# Tuning a minibinder against a peptidoglycan binding-like protein

The target is a peptidoglycan binding-like domain-containing protein from unclassified Candidatus Omnitrophota, possibly just one domain of it.

Target sequence: MSRIGQEASLDSQIGEVKQRLSVKQIQTALKNAGYFQGEVDGKMGKQTRQAIRDFQKANNLQVDGRVGKNTSKALLAYLENKVK

Starting binder: SKIDEIEDILDEYEDKMQIVNKILERLQPIARFYRRSGDLENARIALSNLQFYQRIDQILPNESGFYYQLLHEEMRREEERQQQ

In silico complex, binder last:
């Protein structure tokens, strides 16, 4: 493998790391969407998990209380703070 | 209660997943720094650490998935009891 090919492979492997939404981001999105009334404290807890299930049901997602790829994508719409 | 016990287990998994996510968030720019600096030996070491935590990041949600299934079943049973 050439030096250029080795460097391109290393860049690809380093760049493939994906980050999950933090619990605070999840709670903020759920609060902005109207499904979470608790404190944004960064602790998942049962209130947050129930809000996730409610959000998933309303958005025709799999209702499992887990923030996977599809739920994260839907939640991103509510992390943008648009005040008019 | 049995629901509360399962919720506590899920909270522990979420805490661990959050820690791993923070580690990944810090390791990725370190690997990039060494790569851009031309220090390929240290870049590969940092990548190896990154990949180790990426594996843990795949394992934890798979394990917690079992407890999400238990939670769903126990909540269903409790709902049925309250309707009798």
């Amino acid at each position: 493998m050439s030096r250029i090919g080795q460097e391109a492979s290393l860049d690809s492997q380093i760049g493939e790391v994906k980050q999950r939404l933090s619990v605070k981001q999840i709670q903020t999105a759920l609060k902005n969407a109207g499904y979470f009334q608790g404190e944004v404290d960064g602790k998942m807890g049962k209130q947050t998990r129930q809000a996730i299930r409610d959000f998933q049901k309303a958005n025709n997602l799999q209702v499992d209380g887990r923030v996977g790829k599809n739920t994260s994508k839907a939640l991103l719409a509510y992390l943008e703070n648009k005040v008019k | 209660s049995k629901i509360d016990e399962i919720e506590d287990i899920l909270d522990e998994y979420e805490d661990k997943m959050q820690i791993v996510n923070k580690i990944l968030e810090r390791l990725q720019p370190i690997a990039r720094f060494y790569r851009r600096s031309g220090d390929l030996e240290n870049a590969r070491i940092a990548l190896s650490n990154l990949q180790f935590y990426q594996r843990i990041d795949q394992i934890l949600p798979n394990e917690s998935g079992f407890y999400y299934q238990l939670l769903h079943e126990e909540m269903r049973r409790e709902e049925e009891r309250q309707q009798q």

Every structure and binding effect described here is a computed prediction, and none has been measured.

## The target helix around Ile14

The first trial changes binder Glu25 to Gln and Leu47 to Ser. Glu25 only grazes target Gln19, while Leu47 rests against target Leu10, Gln13 and Ile14. The variant is predicted to bind more tightly and becomes the current lead. Ser47 still touches Ile14 and now hydrogen bonds to Gln13, whereas Gln25 remains peripheral. A small polar side chain may suit the spot beside Gln13, but the two mutations cannot be credited separately.

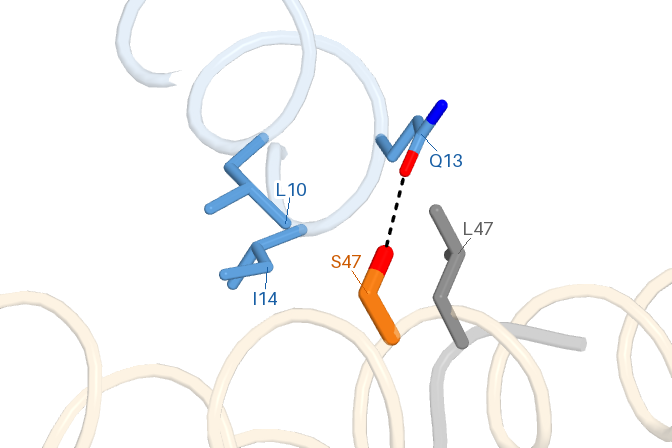
Leu47 to Ser beside target Leu10, Gln13 and Ile14, with the old side chain in gray, the new one in orange and target residues in blue. Dashes in these pictures mark polar contacts in a single prediction; the text follows the consensus of the predictions, so the two can differ.

Next come binder Leu40 to Arg and Ala43 to Leu. Leu40 lies against target Arg3 and Glu7, and Ala43 brushes target Leu10. Computed binding goes down, so neither is kept. Arg40 finds no stable partner, and Leu43 hardly reaches target Ile14. Lost packing, or a positive charge near target Arg3, could be responsible.

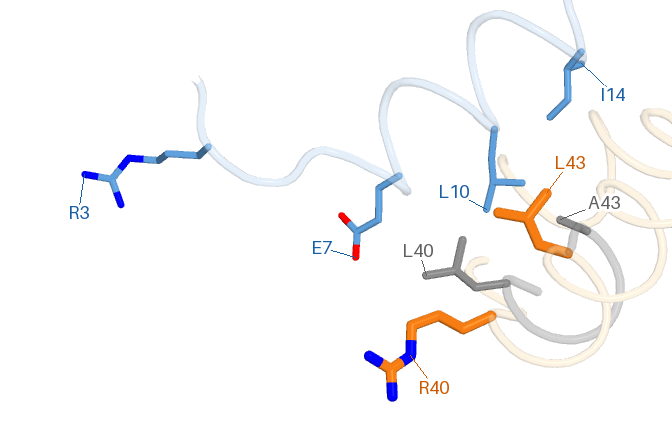
Leu40 to Arg and Ala43 to Leu, with target Arg3, Glu7, Leu10 and Ile14.

Binder Ala31 to Arg replaces a methyl group that sits against target Ile14. The result is a large predicted loss, and the lead stands. Arg31 forms salt bridges with target Glu7 and Asp11, but the binder shifts, and its Gln28 loses a hydrogen bond to the Ile14 backbone and its contact with target Val17. There is probably too little room for a long side chain here, however attractive its charge pairs look.

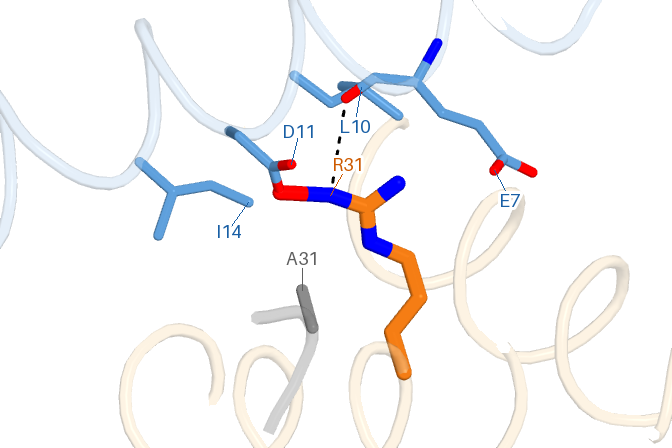
Ala31 to Arg, with target Glu7, Leu10, Asp11 and Ile14.

## Around target Arg49 and Arg20

The following trial pairs binder Glu7 to Phe with Ser47 to Leu. Glu7 touches target Lys46 and holds target Arg49 through a salt bridge and a backbone hydrogen bond, while Ser47 bonds to target Gln13. This design is predicted to bind far worse and is dropped. Phe7 lies against both basic residues but cannot balance their charge, and Leu47 cannot hydrogen bond to Gln13. Either missing polar interaction may contribute.

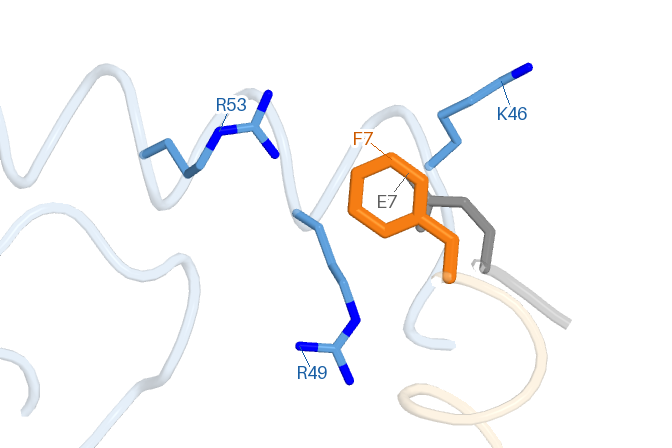
Glu7 to Phe near target Lys46, Arg49 and Arg53.

Binder Asp57 to Arg reverses the charge of a residue that packs against target Arg20 and forms a salt bridge and a backbone hydrogen bond with it. Computed binding falls steeply, and Asp57 stays. The variant cannot be placed on the target with confidence, so its contacts are unknown. Repulsion between the two arginines is a reasonable guess.

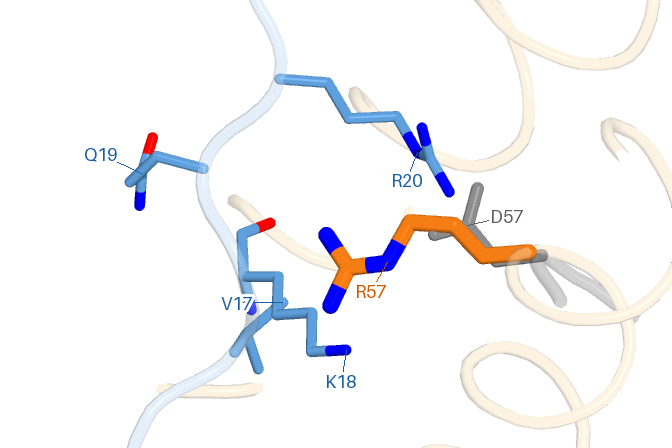
Asp57 to Arg, laid onto the earlier design's pose, with target Val17, Lys18, Gln19 and Arg20.

Binder Leu10 to Phe enlarges a side chain that leans on target Arg49. The variant is predicted to bind much more weakly and is discarded. Again no reliable bound structure emerges. Perhaps the rigid ring cannot fit where leucine does, although there are no contacts to confirm this.

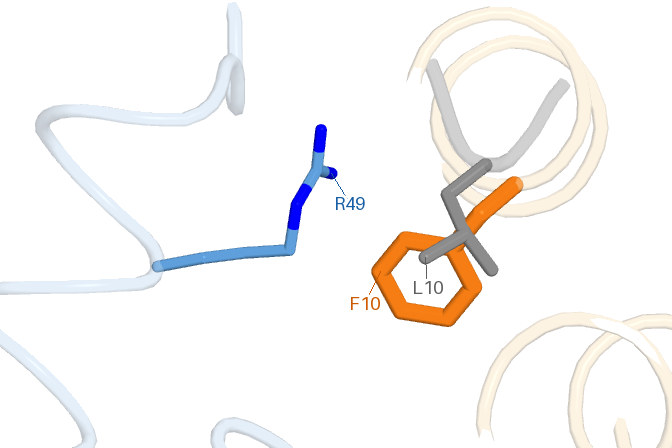
Leu10 to Phe, laid onto the earlier design's pose, beside target Arg49.

Another trial combines binder Leu50 to Phe and Tyr68 to Glu. Leu50 covers target Ile14 and Val17, and Tyr68 lies against target Arg49 and Arg66. The pair brings a large predicted loss, leaving the lead unchanged. Phe50 keeps the same partners, while Glu68 touches only Arg66 and makes no salt bridge. A broad ring may suit these arginines better than an acid does, but extra bulk at position 50 could also be the cause.

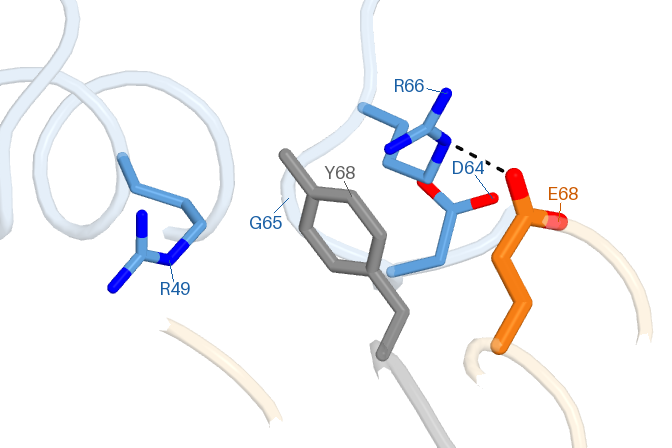
Tyr68 to Glu, with target Arg49, Asp64, Gly65 and Arg66.

## The target loops near Arg66 and Val23

Binder Pro61 to Asp alters a residue whose backbone hydrogen bonds to target Arg66. The variant is predicted to bind better and takes over as the current lead. Asp61 preserves that bond and adds salt bridges to target Arg20 and Arg66. A carboxylate within reach of both arginines likely outweighs the contacts lost elsewhere, including some between binder Asp57 and Arg20.

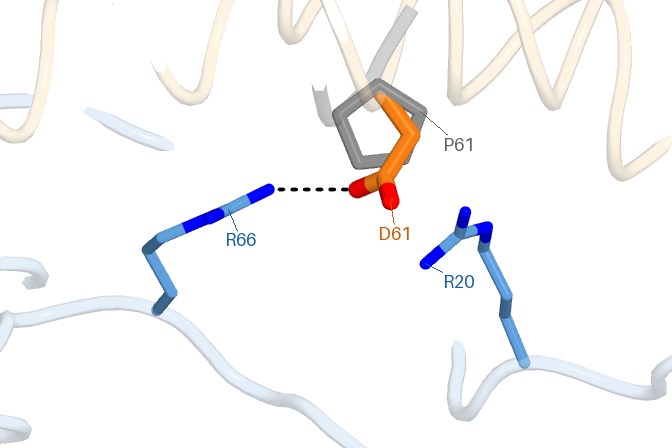
Pro61 to Asp, with target Arg20 and Arg66.

Binder Gln18 to Glu adds a charge with little change in shape. Gln18 touches target Val23 and hydrogen bonds to the backbone of target Gly42. Computed binding goes up, and Glu18 joins the lead. It now bonds to the Val23 backbone instead, while binder Gln25 gains a bond to the target Arg20 backbone. Carboxylates are good acceptors for backbone NH groups, which may explain why this position suits an acid even without a salt bridge.

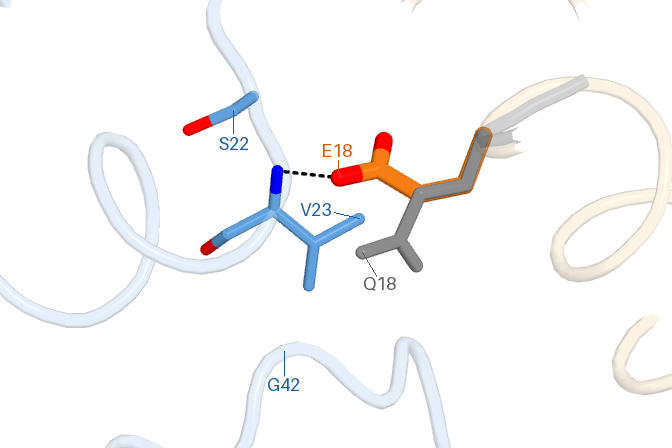
Gln18 to Glu, with target Ser22, Val23 and Gly42.

## The acidic and basic patches

Binder Arg35 to Phe replaces a residue that forms salt bridges with target Glu7 and Asp11. Predicted binding is about the same, and the lead keeps Arg35. The ring spreads across target Glu7, Leu10, Asp11 and Ile14, so wider packing appears to make up for the missing charge pairs.

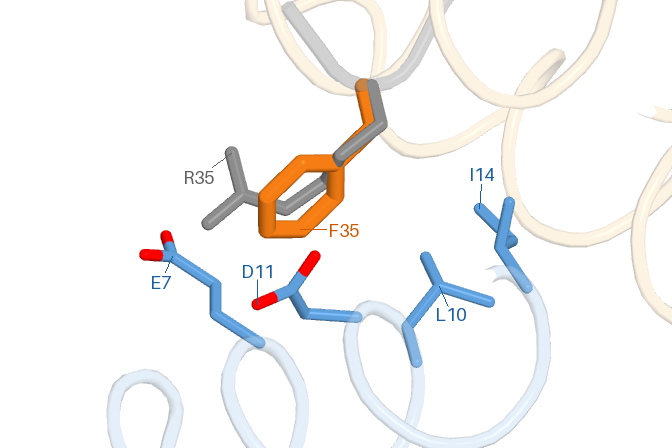
Arg35 to Phe, with target Glu7, Leu10, Asp11 and Ile14.

Binder Glu14 to Asp shortens a side chain that rests on target Met44. The variant is predicted to bind more weakly and is set aside. Asp14 still touches Met44 and even gains a salt bridge to target Arg49, while binder Gln25 loses its bond to the target Arg20 backbone. The contacts do not clearly explain the result, though aspartate's lower helix propensity might play a part.

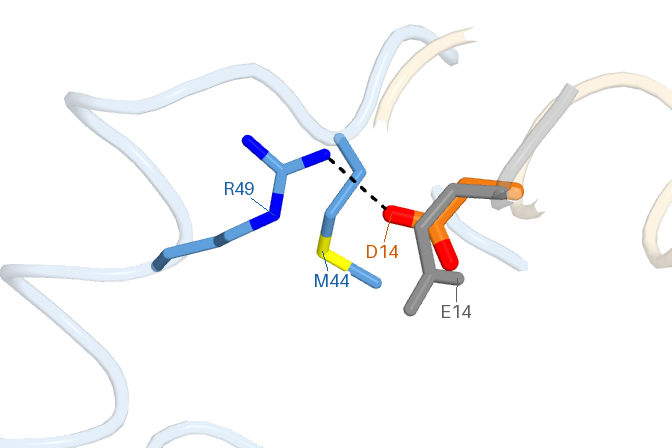
Glu14 to Asp, with target Met44 and Arg49.

The next trial makes binder Ser64 to Leu and Tyr68 to Leu together. Ser64 skims target Arg66, and Tyr68 contacts target Arg49, Gly65 and Arg66. The outcome is a predicted loss, so both are rejected. Leu64 has no lasting contact, and Leu68 reaches only Arg66. As with Glu68, the contact with Arg49 disappears, which suggests that tyrosine's reach matters, although neither trial changes it alone.

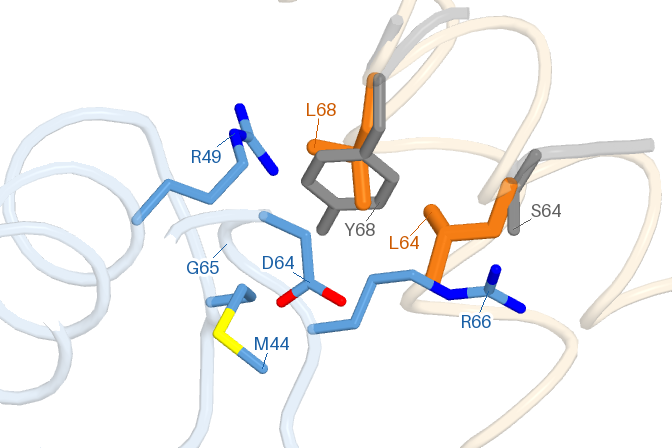
Ser64 to Leu and Tyr68 to Leu, with target Met44, Arg49, Asp64, Gly65 and Arg66.

Binder Arg35 to Tyr revisits the partner of target Glu7 and Asp11. Computed binding hardly moves, and arginine remains. Tyr35 packs against target Glu7, Leu10 and Asp11 and hydrogen bonds to the Glu7 backbone. Taken with Phe35, this suggests that an aromatic ring and a positive charge serve about equally well here.

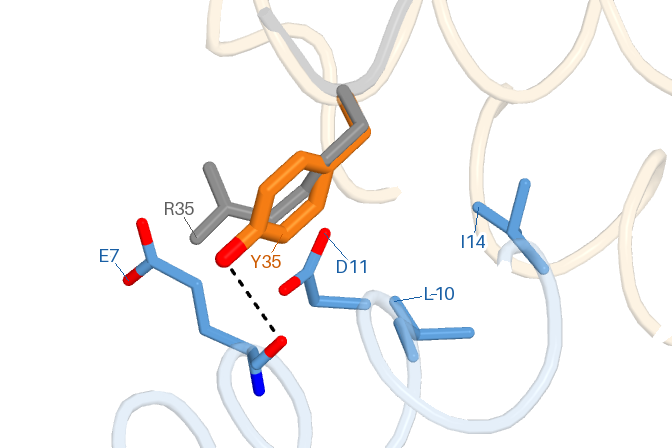
Arg35 to Tyr, with target Glu7, Leu10, Asp11 and Ile14.

Binder Glu7 to Asp trims the acid that touches target Lys46 and pairs with target Arg49. There is essentially no predicted change, so the lead retains Glu7. Asp7 reproduces the packing, the backbone hydrogen bond and the salt bridge. Length seems unimportant while the charge still reaches its partner, although the same shortening brings a predicted loss at binder position 14.

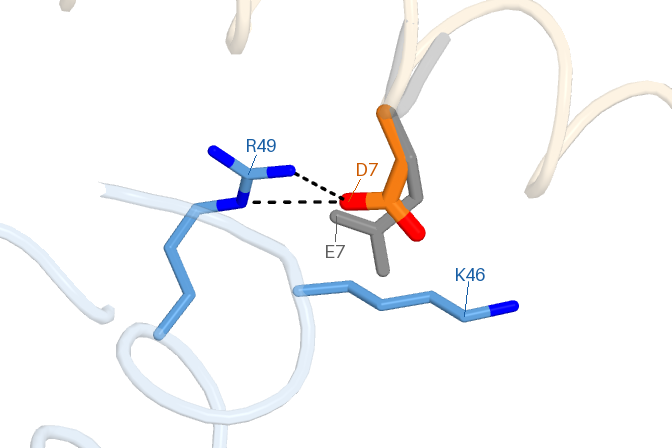
Glu7 to Asp, with target Lys46 and Arg49.

## Target Val23 and the helix from Arg3 onward

Binder Glu18 to Met exchanges the residue that touches target Val23 and bonds to its backbone. This variant is predicted to bind far more weakly, and Glu18 stays. Met18 only grazes target Gly42, and binder Asn21 and Gln25 both lose their bonds to the target Arg20 backbone. Gln and Glu each hydrogen bond to the target backbone from this position, so a polar tip probably helps anchor the whole stretch.

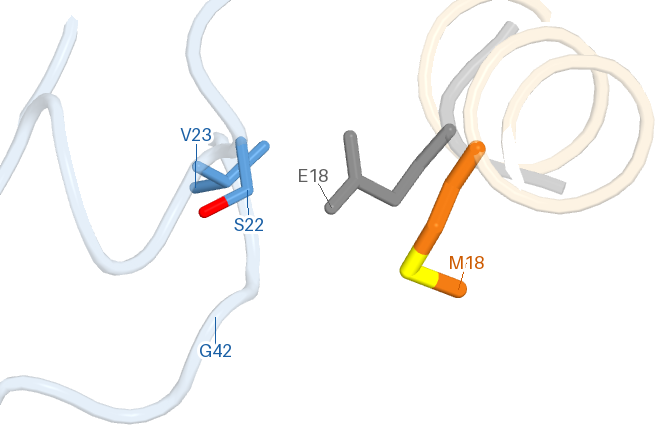
Glu18 to Met, with target Ser22, Val23 and Gly42.

Binder Leu40 to Val shrinks a side chain that lies against target Glu7. Computed binding stays roughly level, and the lead is unchanged. Val40 makes only glancing contact with target Arg3, Glu7 and Leu10. Leucine's packing thus seems to add little, so the earlier predicted loss with Arg40 and Leu43 more likely reflects what those residues introduce.

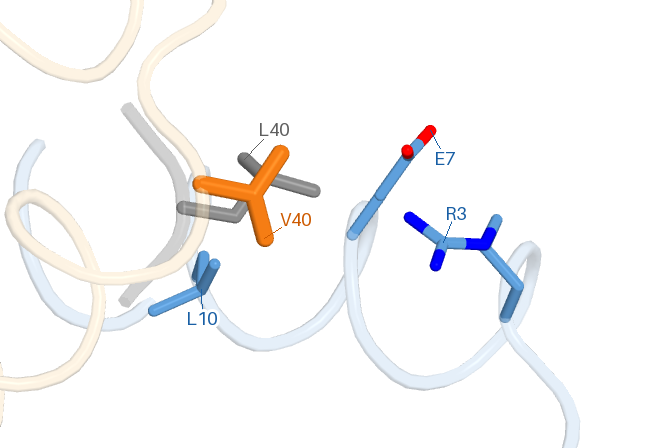
Leu40 to Val, with target Arg3, Glu7 and Leu10.

Binder Leu50 to Glu is tried alongside Gln51 to Tyr. Leu50 packs against target Ile14 and Val17, and Gln51 hydrogen bonds to the target Gln13 backbone. The design is predicted to bind worse and is not kept. Glu50 scarcely touches the hydrophobic pair, Tyr51 has no steady partner, and binder Gln28 and Ala31 lose contacts with Ile14. A charge facing this nonpolar patch is a plausible cause, as is the lost Gln51 bond.

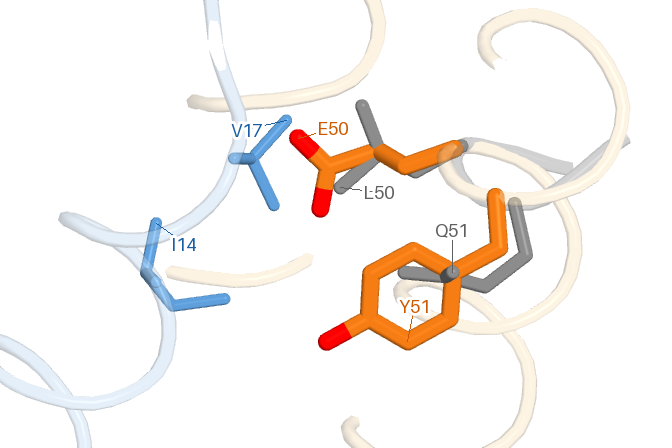
Leu50 to Glu and Gln51 to Tyr, with the old binder laid onto the new pose, beside target Ile14 and Val17.

## What the target wants from a binder

The best design overall carries Gln18 to Glu, Glu25 to Gln, Leu47 to Ser and Pro61 to Asp. It is predicted to bind far more tightly than the starting binder, with a confidently modelled interface.

Final binder: SKIDEIEDILDEYEDKMEIVNKILQRLQPIARFYRRSGDLENARIASSNLQFYQRIDQILDNESGFYYQLLHEEMRREEERQQQ

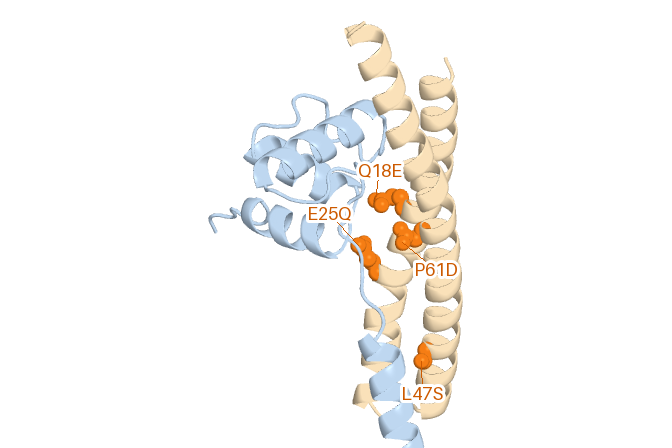
The whole final complex, with the target in pale blue, the binder in pale orange and side chains that differ from the start as orange spheres.

The predictions favor acids facing the target's arginines: binder Asp57 and Asp61 at Arg20 and Arg66, and Glu or Asp at binder position 7 against Arg49. They also favor hydrogen bonds to the target backbone, especially from binder Glu18 to Val23, with binder Asn21, Gln25, Gln28 and Gln51 contributing nearby.

Over target Ile14 and Val17, the preferred arrangement is a small Ala at binder position 31 and, less certainly, Leu at 50. Binder Leu10 and Glu14 are best left alone. Ser47 and Tyr68 also look useful, though they are only tested alongside other mutations. Binder position 35 accepts Arg, Phe or Tyr, and position 40 accepts Leu or Val.

The predictions argue against a positive charge at binder position 57, added bulk at 10 or 31, and a nonpolar side chain at 18. They also warn against judging a mutation by its new salt bridges alone, since these can come at the expense of the surrounding fit.